Engineer: A glycine opens a short loop between two helices of the target, a helix-turn-helix domain-containing protein from Catenibacterium. The binder is a nanobody, and numbering runs sequentially along each chain.

The target sequence is MKDEYYKVVGTFFKEKRAVKGVSVNDSAVAVDHAKTWYYDVETGRCRIFLKDTIALCKYFNTDLNELQEYLNNHYYNKK

The starting nanobody is QVQLVESGGGLVQAGGSLRLSCAASGSTFSFSAMGWYRQAPGKQREVVATSTRYGTTNYADSVKGRFTISRDNDKNTVDLQMNNLKPEDTADYYCRANLEYEDGDLLSYWGQGTQVTVSS

This is the structural model for those sequences.
Amino acid sequence: MKDEYYKVVGTFFKEKRAVKGVSVNDSAVAVDHAKTWYYDVETGRCRIFLKDTIALCKYFNTDLNELQEYLNNHYYNKK
Amino acid sequence: QVQLVESGGGLVQAGGSLRLSCAASGSTFSFSAMGWYRQAPGKQREVVATSTRYGTTNYADSVKGRFTISRDNDKNTVDLQMNNLKPEDTADYYCRANLEYEDGDLLSYWGQGTQVTVSS
């Protein structure tokens, strides 16, 4: 996977999942997707759609503003 | 086998402080997360605070600014400093440690619980 943007997005959700204390499968089921899809999201193999991004944000009790801040710090302004 | 050993619970007056401690024995694994949960009589178990192996922390809204979670990865311990305690903080407090497999499955270890009672 060469797209660092989606790797950073995936890492954001991996951290939210770790905090929530749920499995990959739990997270996939919560947004009506297969386990393998969610794993691909977390590893950056999936170019996640907006609908699913919003659903995951709701599931993890976060929002697009937090995701954007994360991207600013880990993708756009990486040092 | 991994065992979580909790300590620090007890009876305290409102406005007081307690420090809960939890040590994971019997393992050198790096847990993906360690945290504290609580269950009050007649209520569902809820997350209080979580600390990930990368230093990310999260708190329930009801305890933000009053509780502080800290984690020592070398000792596999997690502590919860509870300040300005309120009667609504009365609950059984449980330590949880999560081990994540490469396929994303979790194995959770739980402590036996320690009772915190906050009198008015």

How do they meet?

Analyst: Every structure and effect here comes from computation, not measurement. That glycine is target G21, and the nanobody's R96 hydrogen-bonds to its backbone. CDR2 lies against the preceding helix at target E15, A18 and V19. CDR3 follows the loop and forms salt bridges with target R17 and K35.

Engineer: Is the target predicted to be bound less tightly after T56→M + L106→A?

Analyst: No, more tightly. In CDR2, T56 rests against target V19, whereas the longer, flexible methionine reaches F12, E15, K16 and Y70, plausibly burying more nonpolar surface. In CDR3, L106 spans target G21 to S23, while alanine keeps only V22. Binder N58 also trades its contact with target V19 for a hydrogen bond to K16. This pair alone cannot apportion the credit. The mutant becomes the parent, the best design so far and the base for further edits.

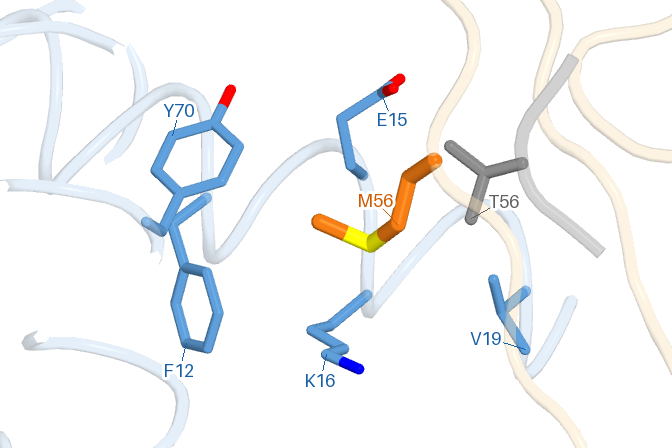
T56→M is shown with target F12, E15, K16, V19 and Y70, with the old side chain gray, the new one orange and the target's residues blue. Dashes in these pictures mark polar contacts in a single prediction; only those that persist from model to model count as bonds in the text.

Engineer: Should I expect N58→E to leave binding intact, or change it?

Analyst: Expect a change for the better. This CDR2 residue's hydrogen bond to target K16 becomes a salt bridge, and the glutamate also lies against V19. Target E66 is close and shares its negative charge, but the attraction to lysine appears to outweigh that. E58 joins the parent.

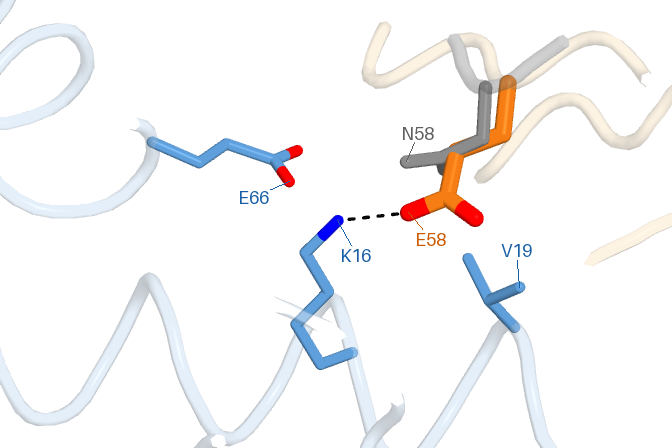
N58→E is shown with target K16, V19 and E66.

Engineer: Indicate whether S108→T raises, lowers or preserves predicted binding.

Analyst: It lowers it. Serine and threonine both just graze target G21 from this late CDR3 position, so the contacts don't explain the loss. The parent keeps S108.

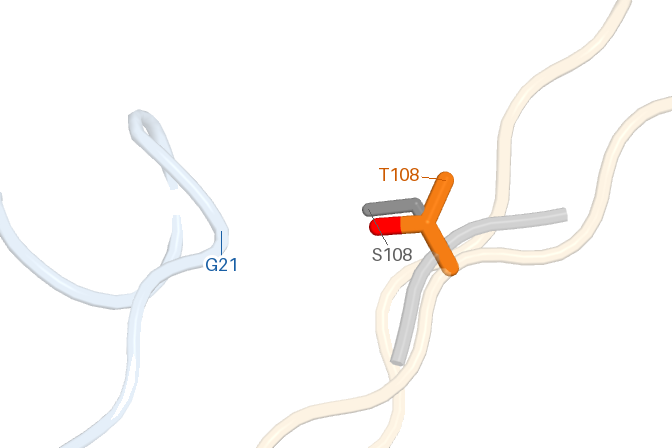
S108→T is shown with target G21.

Engineer: Is M56→T likely to make the binder stickier?

Analyst: No, it is predicted to be less sticky. Threonine makes a hydrogen bond to target E15 but gives up methionine's packing against F12, E15, K16 and Y70. This reversal isolates position 56, and it suggests that covering the patch is worth more than an exposed polar bond, for which water competes. M56 stays.

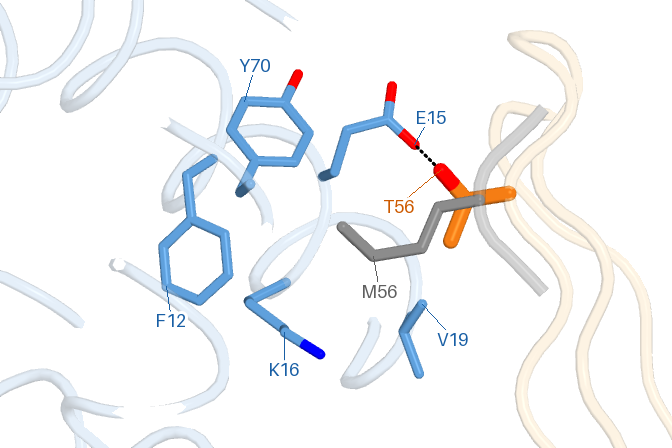
M56→T is shown with target F12, E15, K16, V19 and Y70.

Engineer: Is modelled binding worse or better with R53→Y + A106→V?

Analyst: Neither; it is about the same. R53 in CDR2 has no lasting contact, and tyrosine only brushes target E15. A106 sits against target V22 and S23, while valine lightly touches those plus R17 and G21. Binder T52 gains packing at target A18 and V19, and binder Y54 a backbone hydrogen bond to E15. However, binder R96 and N98 lose their bonds to the target backbone from A18 to K20. Gains and losses may cancel, and neither edit is kept.

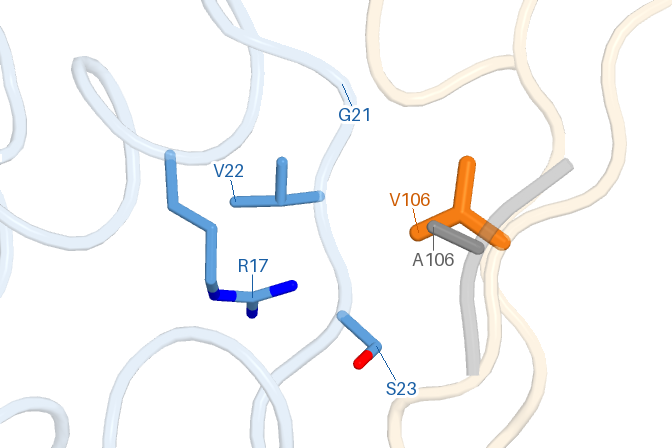
A106→V is shown with target R17, G21, V22 and S23.

Engineer: Is the target expected to be held less tightly after G55→A + G104→S?

Analyst: Yes, less tightly. Position 55 in CDR2 goes from skimming target E15 to bonding with it through the backbone. But G104 in CDR3 makes backbone hydrogen bonds to target V24 and Y39, and serine loses both, merely grazing S23. Binder R96 and N98 lose their bonds to the target backbone too, and binder R53 nears the like-charged target K14, although binder D103 gains a salt bridge to K35. Glycine may permit a close backbone approach that serine hinders, but the edits are not separated. The parent stands.

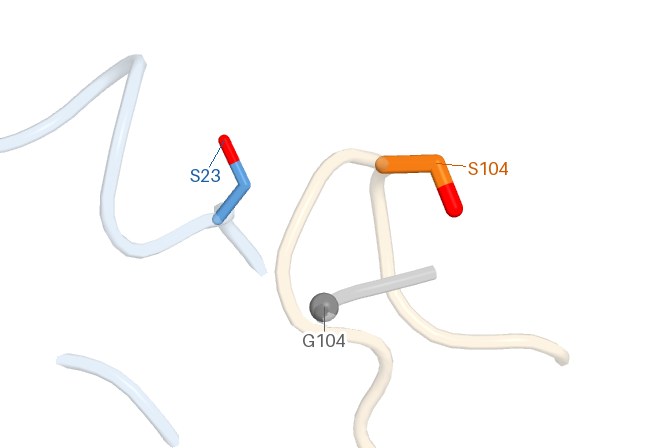
G104→S is shown with target S23, with the old binder laid onto the new pose.

Engineer: Should I expect Y54→G + D105→S to leave binding intact, or change it?

Analyst: The prediction is a change for the better. Y54 in CDR2 leans on target E15, which glycine hardly reaches. In CDR3, aspartate and serine at 105 both just brush target S23; the starting design's salt bridge from D105 to K35 is already absent in the parent. No new contact explains the gain. Glycine might ease the CDR2 turn, or shedding an unpaired charge might help. Both edits enter the parent.

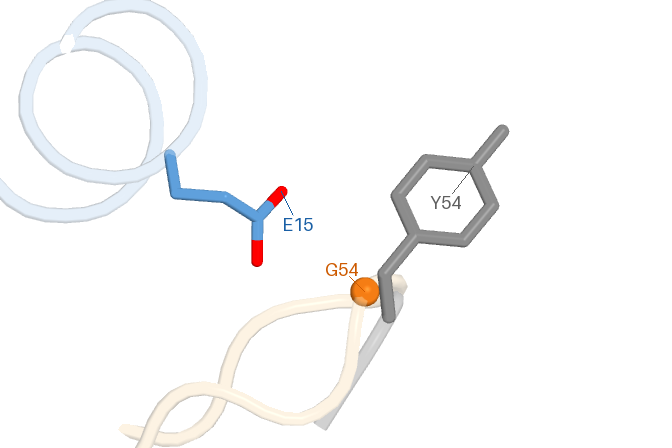
Y54→G is shown with target E15.

Engineer: Indicate whether T50→L + E58→W raises, lowers or preserves computed affinity.

Analyst: It lowers it sharply. Leucine at 50 in CDR2 still meets target V19, as threonine does. Tryptophan at 58, though, finds no stable partner, forfeiting the salt bridge to target K16 and the packing against K16 and V19. Binder R96 also loses its bond to the target's K20 backbone. The missing charge pair is the likeliest cause, though leucine's bulk could contribute. Both edits are dropped.

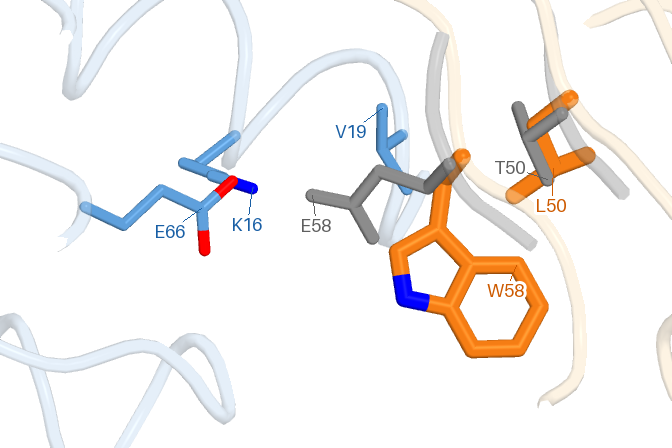
E58→W and T50→L are shown with target K16, V19 and E66.

Engineer: Is F29→R likely to make the binder stickier?

Analyst: No, predicted binding is essentially unchanged. Neither side chain at this CDR1 position engages the target, so the new charge has no partner there. Binder T52 loses its packing against target E15 at no evident cost. The parent retains F29.

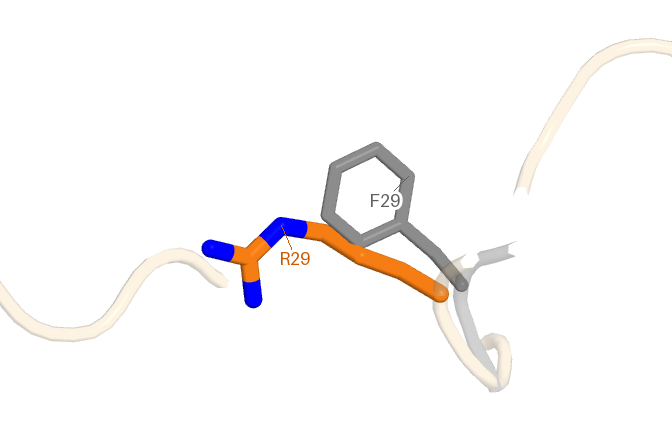
F29→R is shown, with no target residue close enough to be drawn.

Engineer: Is predicted binding worse or better with A106→Y?

Analyst: Worse. Tyrosine adds target G21 to alanine's contact with V22, but binder R96 and N98 lose their hydrogen bonds to the target backbone at K20 and V19. Binder T52 also slips from its packing against target E15. The ring may be too large for CDR3 to seat well against the loop, so extra contact here need not help. A106 stays.

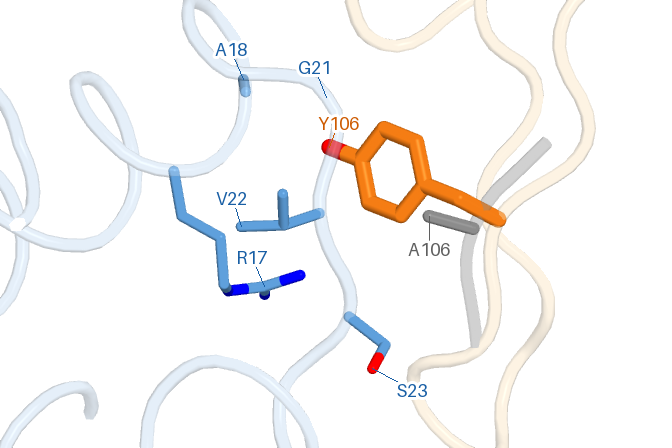
A106→Y is shown with target R17, A18, G21, V22 and S23.

Engineer: Is the target predicted to be bound less tightly after T52→S + G104→L?

Analyst: Yes, much less tightly. Serine at 52 in CDR2 keeps threonine's hydrogen bond to target E15 but loses the packing. Leucine at 104 abandons the backbone pairing with target V24 and finds nothing in its place. Binder E58 no longer rests against target K16, and binder R96 lets go of K20. Both replacements of G104 break the V24 bond, which points to a need for glycine, although each comes with another edit. The parent is unchanged.

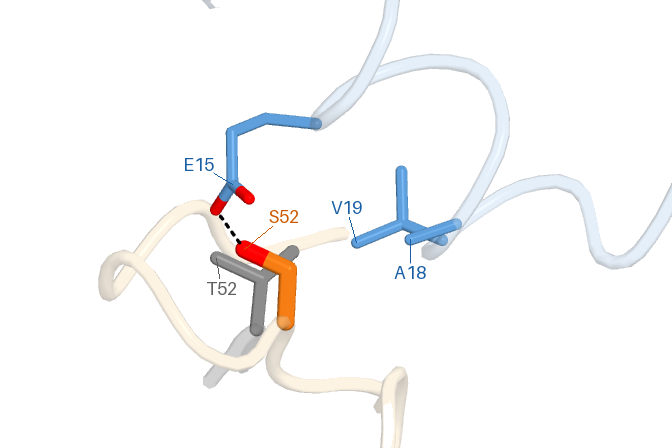
T52→S is shown with target E15, A18 and V19.

Engineer: Should I expect T28→S + E102→D to leave binding intact, or change it?

Analyst: Expect it to remain intact. Position 28 in CDR1 is clear of the target with either residue. E102 in CDR3 only skims target Y39, and the shorter aspartate loses that touch, which apparently matters little. Neither edit is carried forward.

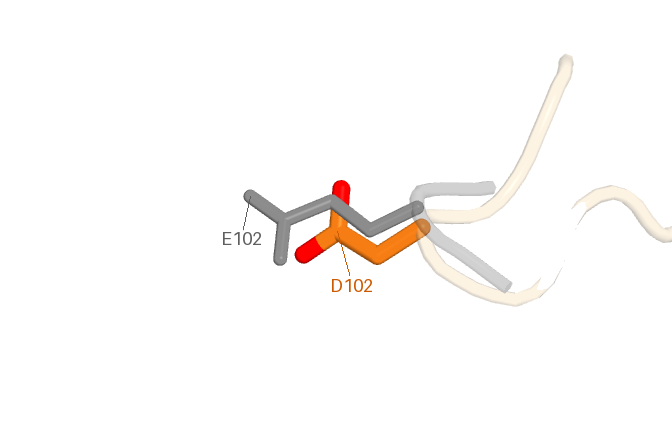
E102→D is shown, with no target residue close enough to be drawn.

Engineer: Indicate whether M56→F + A106→V raises, lowers or preserves modelled binding.

Analyst: It lowers it. Phenylalanine keeps target E15, K16 and Y70 and adds V19, but misses F12. Valine at 106 contacts target G21 as well as V22. Meanwhile binder E58 loses its packing against target K16, and binder N98 its bond to the V19 backbone. Valine appears in an earlier neutral pair, so suspicion falls on the rigid ring, which may fit this patch less well than methionine, though that is not isolated. The parent stands.

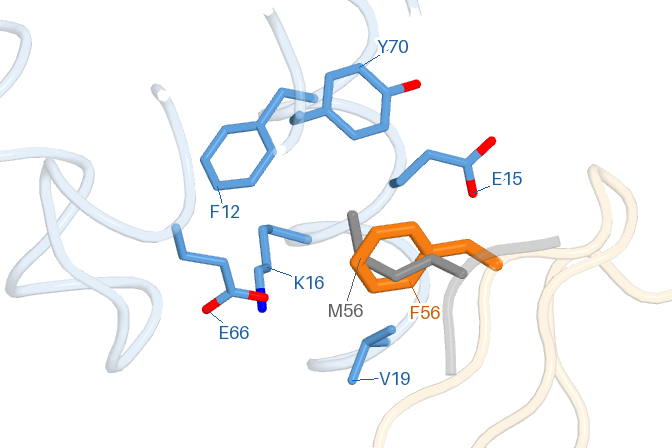
M56→F is shown with target F12, E15, K16, V19, E66 and Y70.

Engineer: Is L107→I likely to make the binder stickier?

Analyst: No, the prediction is about the same. Although it neighbors A106 in CDR3, this position makes no lasting target contact with either isomer. L107 remains.

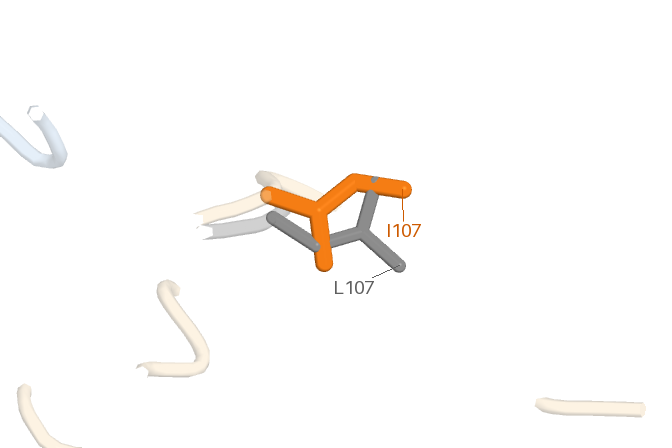
L107→I is shown, with no target residue close enough to be drawn.

Engineer: Is computed binding worse or better with T50→A?

Analyst: Neither. Alanine still lies against target V19, so threonine's hydroxyl seems dispensable. Binder E100 is no longer close to the like-charged target E42, with no evident benefit. The parent keeps T50.

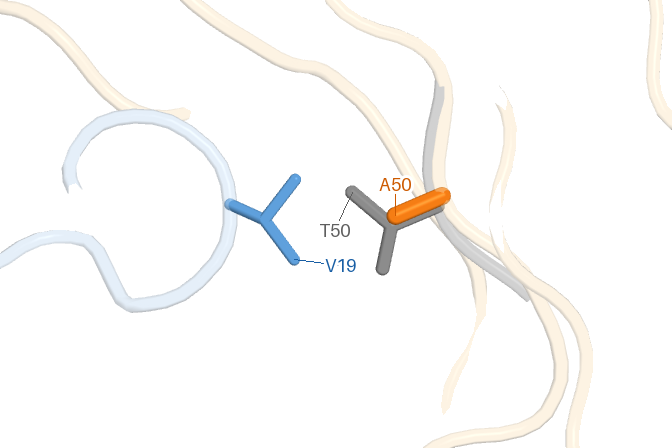
T50→A is shown with target V19.

Engineer: Is the target expected to be held less tightly after G54→S + R96→Q?

Analyst: Yes, less tightly. Serine at 54 turns a faint touch on target E15 into a hydrogen bond, but glutamine at 96 loses arginine's bond to the target's K20 backbone. Arginine is longer, and its charge suits the exposed carbonyls at the end of a helix. Binder M56 also comes away from target F12, K16 and Y70. Either edit could be responsible, and neither is kept.

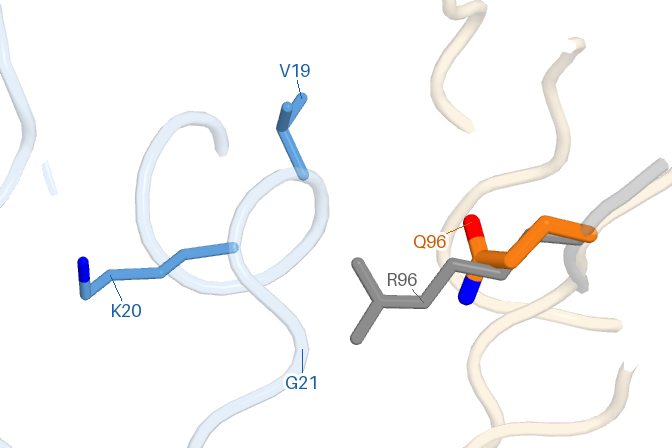
R96→Q is shown with target V19, K20 and G21.

Engineer: Which design is best overall?

Analyst: The one carrying Y54→G + T56→M + N58→E + D105→S + L106→A. It is predicted to bind far better than the start, and its interface is modelled with confidence.

Its sequence is QVQLVESGGGLVQAGGSLRLSCAASGSTFSFSAMGWYRQAPGKQREVVATSTRGGMTEYADSVKGRFTISRDNDKNTVDLQMNNLKPEDTADYYCRANLEYEDGSALSYWGQGTQVTVSS

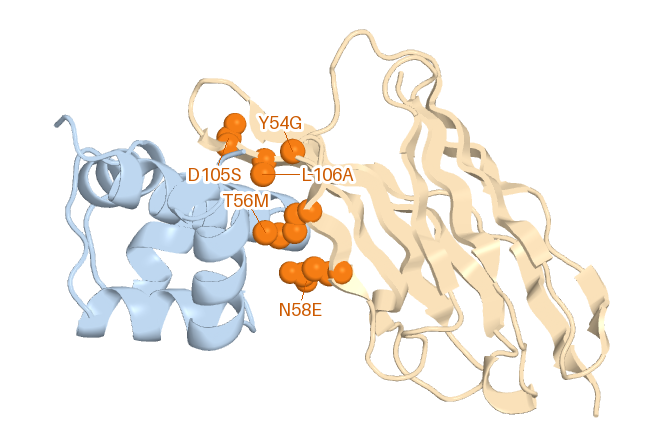
The whole final complex is shown with the target pale blue, the binder pale orange and the side chains that differ from the start as orange spheres.

Engineer: What does this target want from a binder?

Analyst: The predictions favor two grips. Along the helix, CDR2 needs a long, flexible, nonpolar side chain at 56, methionine, to cover target F12, E15, K16 and Y70, and glutamate at 58 to pair with K16. Those two have the clearest support. Small binder residues at 33, 50 and 52 meet target A18, V19 and E15, respectively.

At the helix end and loop, CDR3 mostly grips backbone. Binder R96 bonds to target K20, N98 to A18 and V19, and G104 to V24, while binder E100 forms a salt bridge with target R17. The predictions favor a small residue at binder 106 beside target V22, serine over threonine at 108, and glycine at 54 together with serine at 105.

They disfavor tyrosine at 106 and threonine at 56. With less certainty, because the edits come in pairs, they also disfavor aromatic rings at 56 and 58 and replacing G104 or R96. Edits at binder 28, 29, 102 and 107, which have little or no target contact, bring no predicted gain.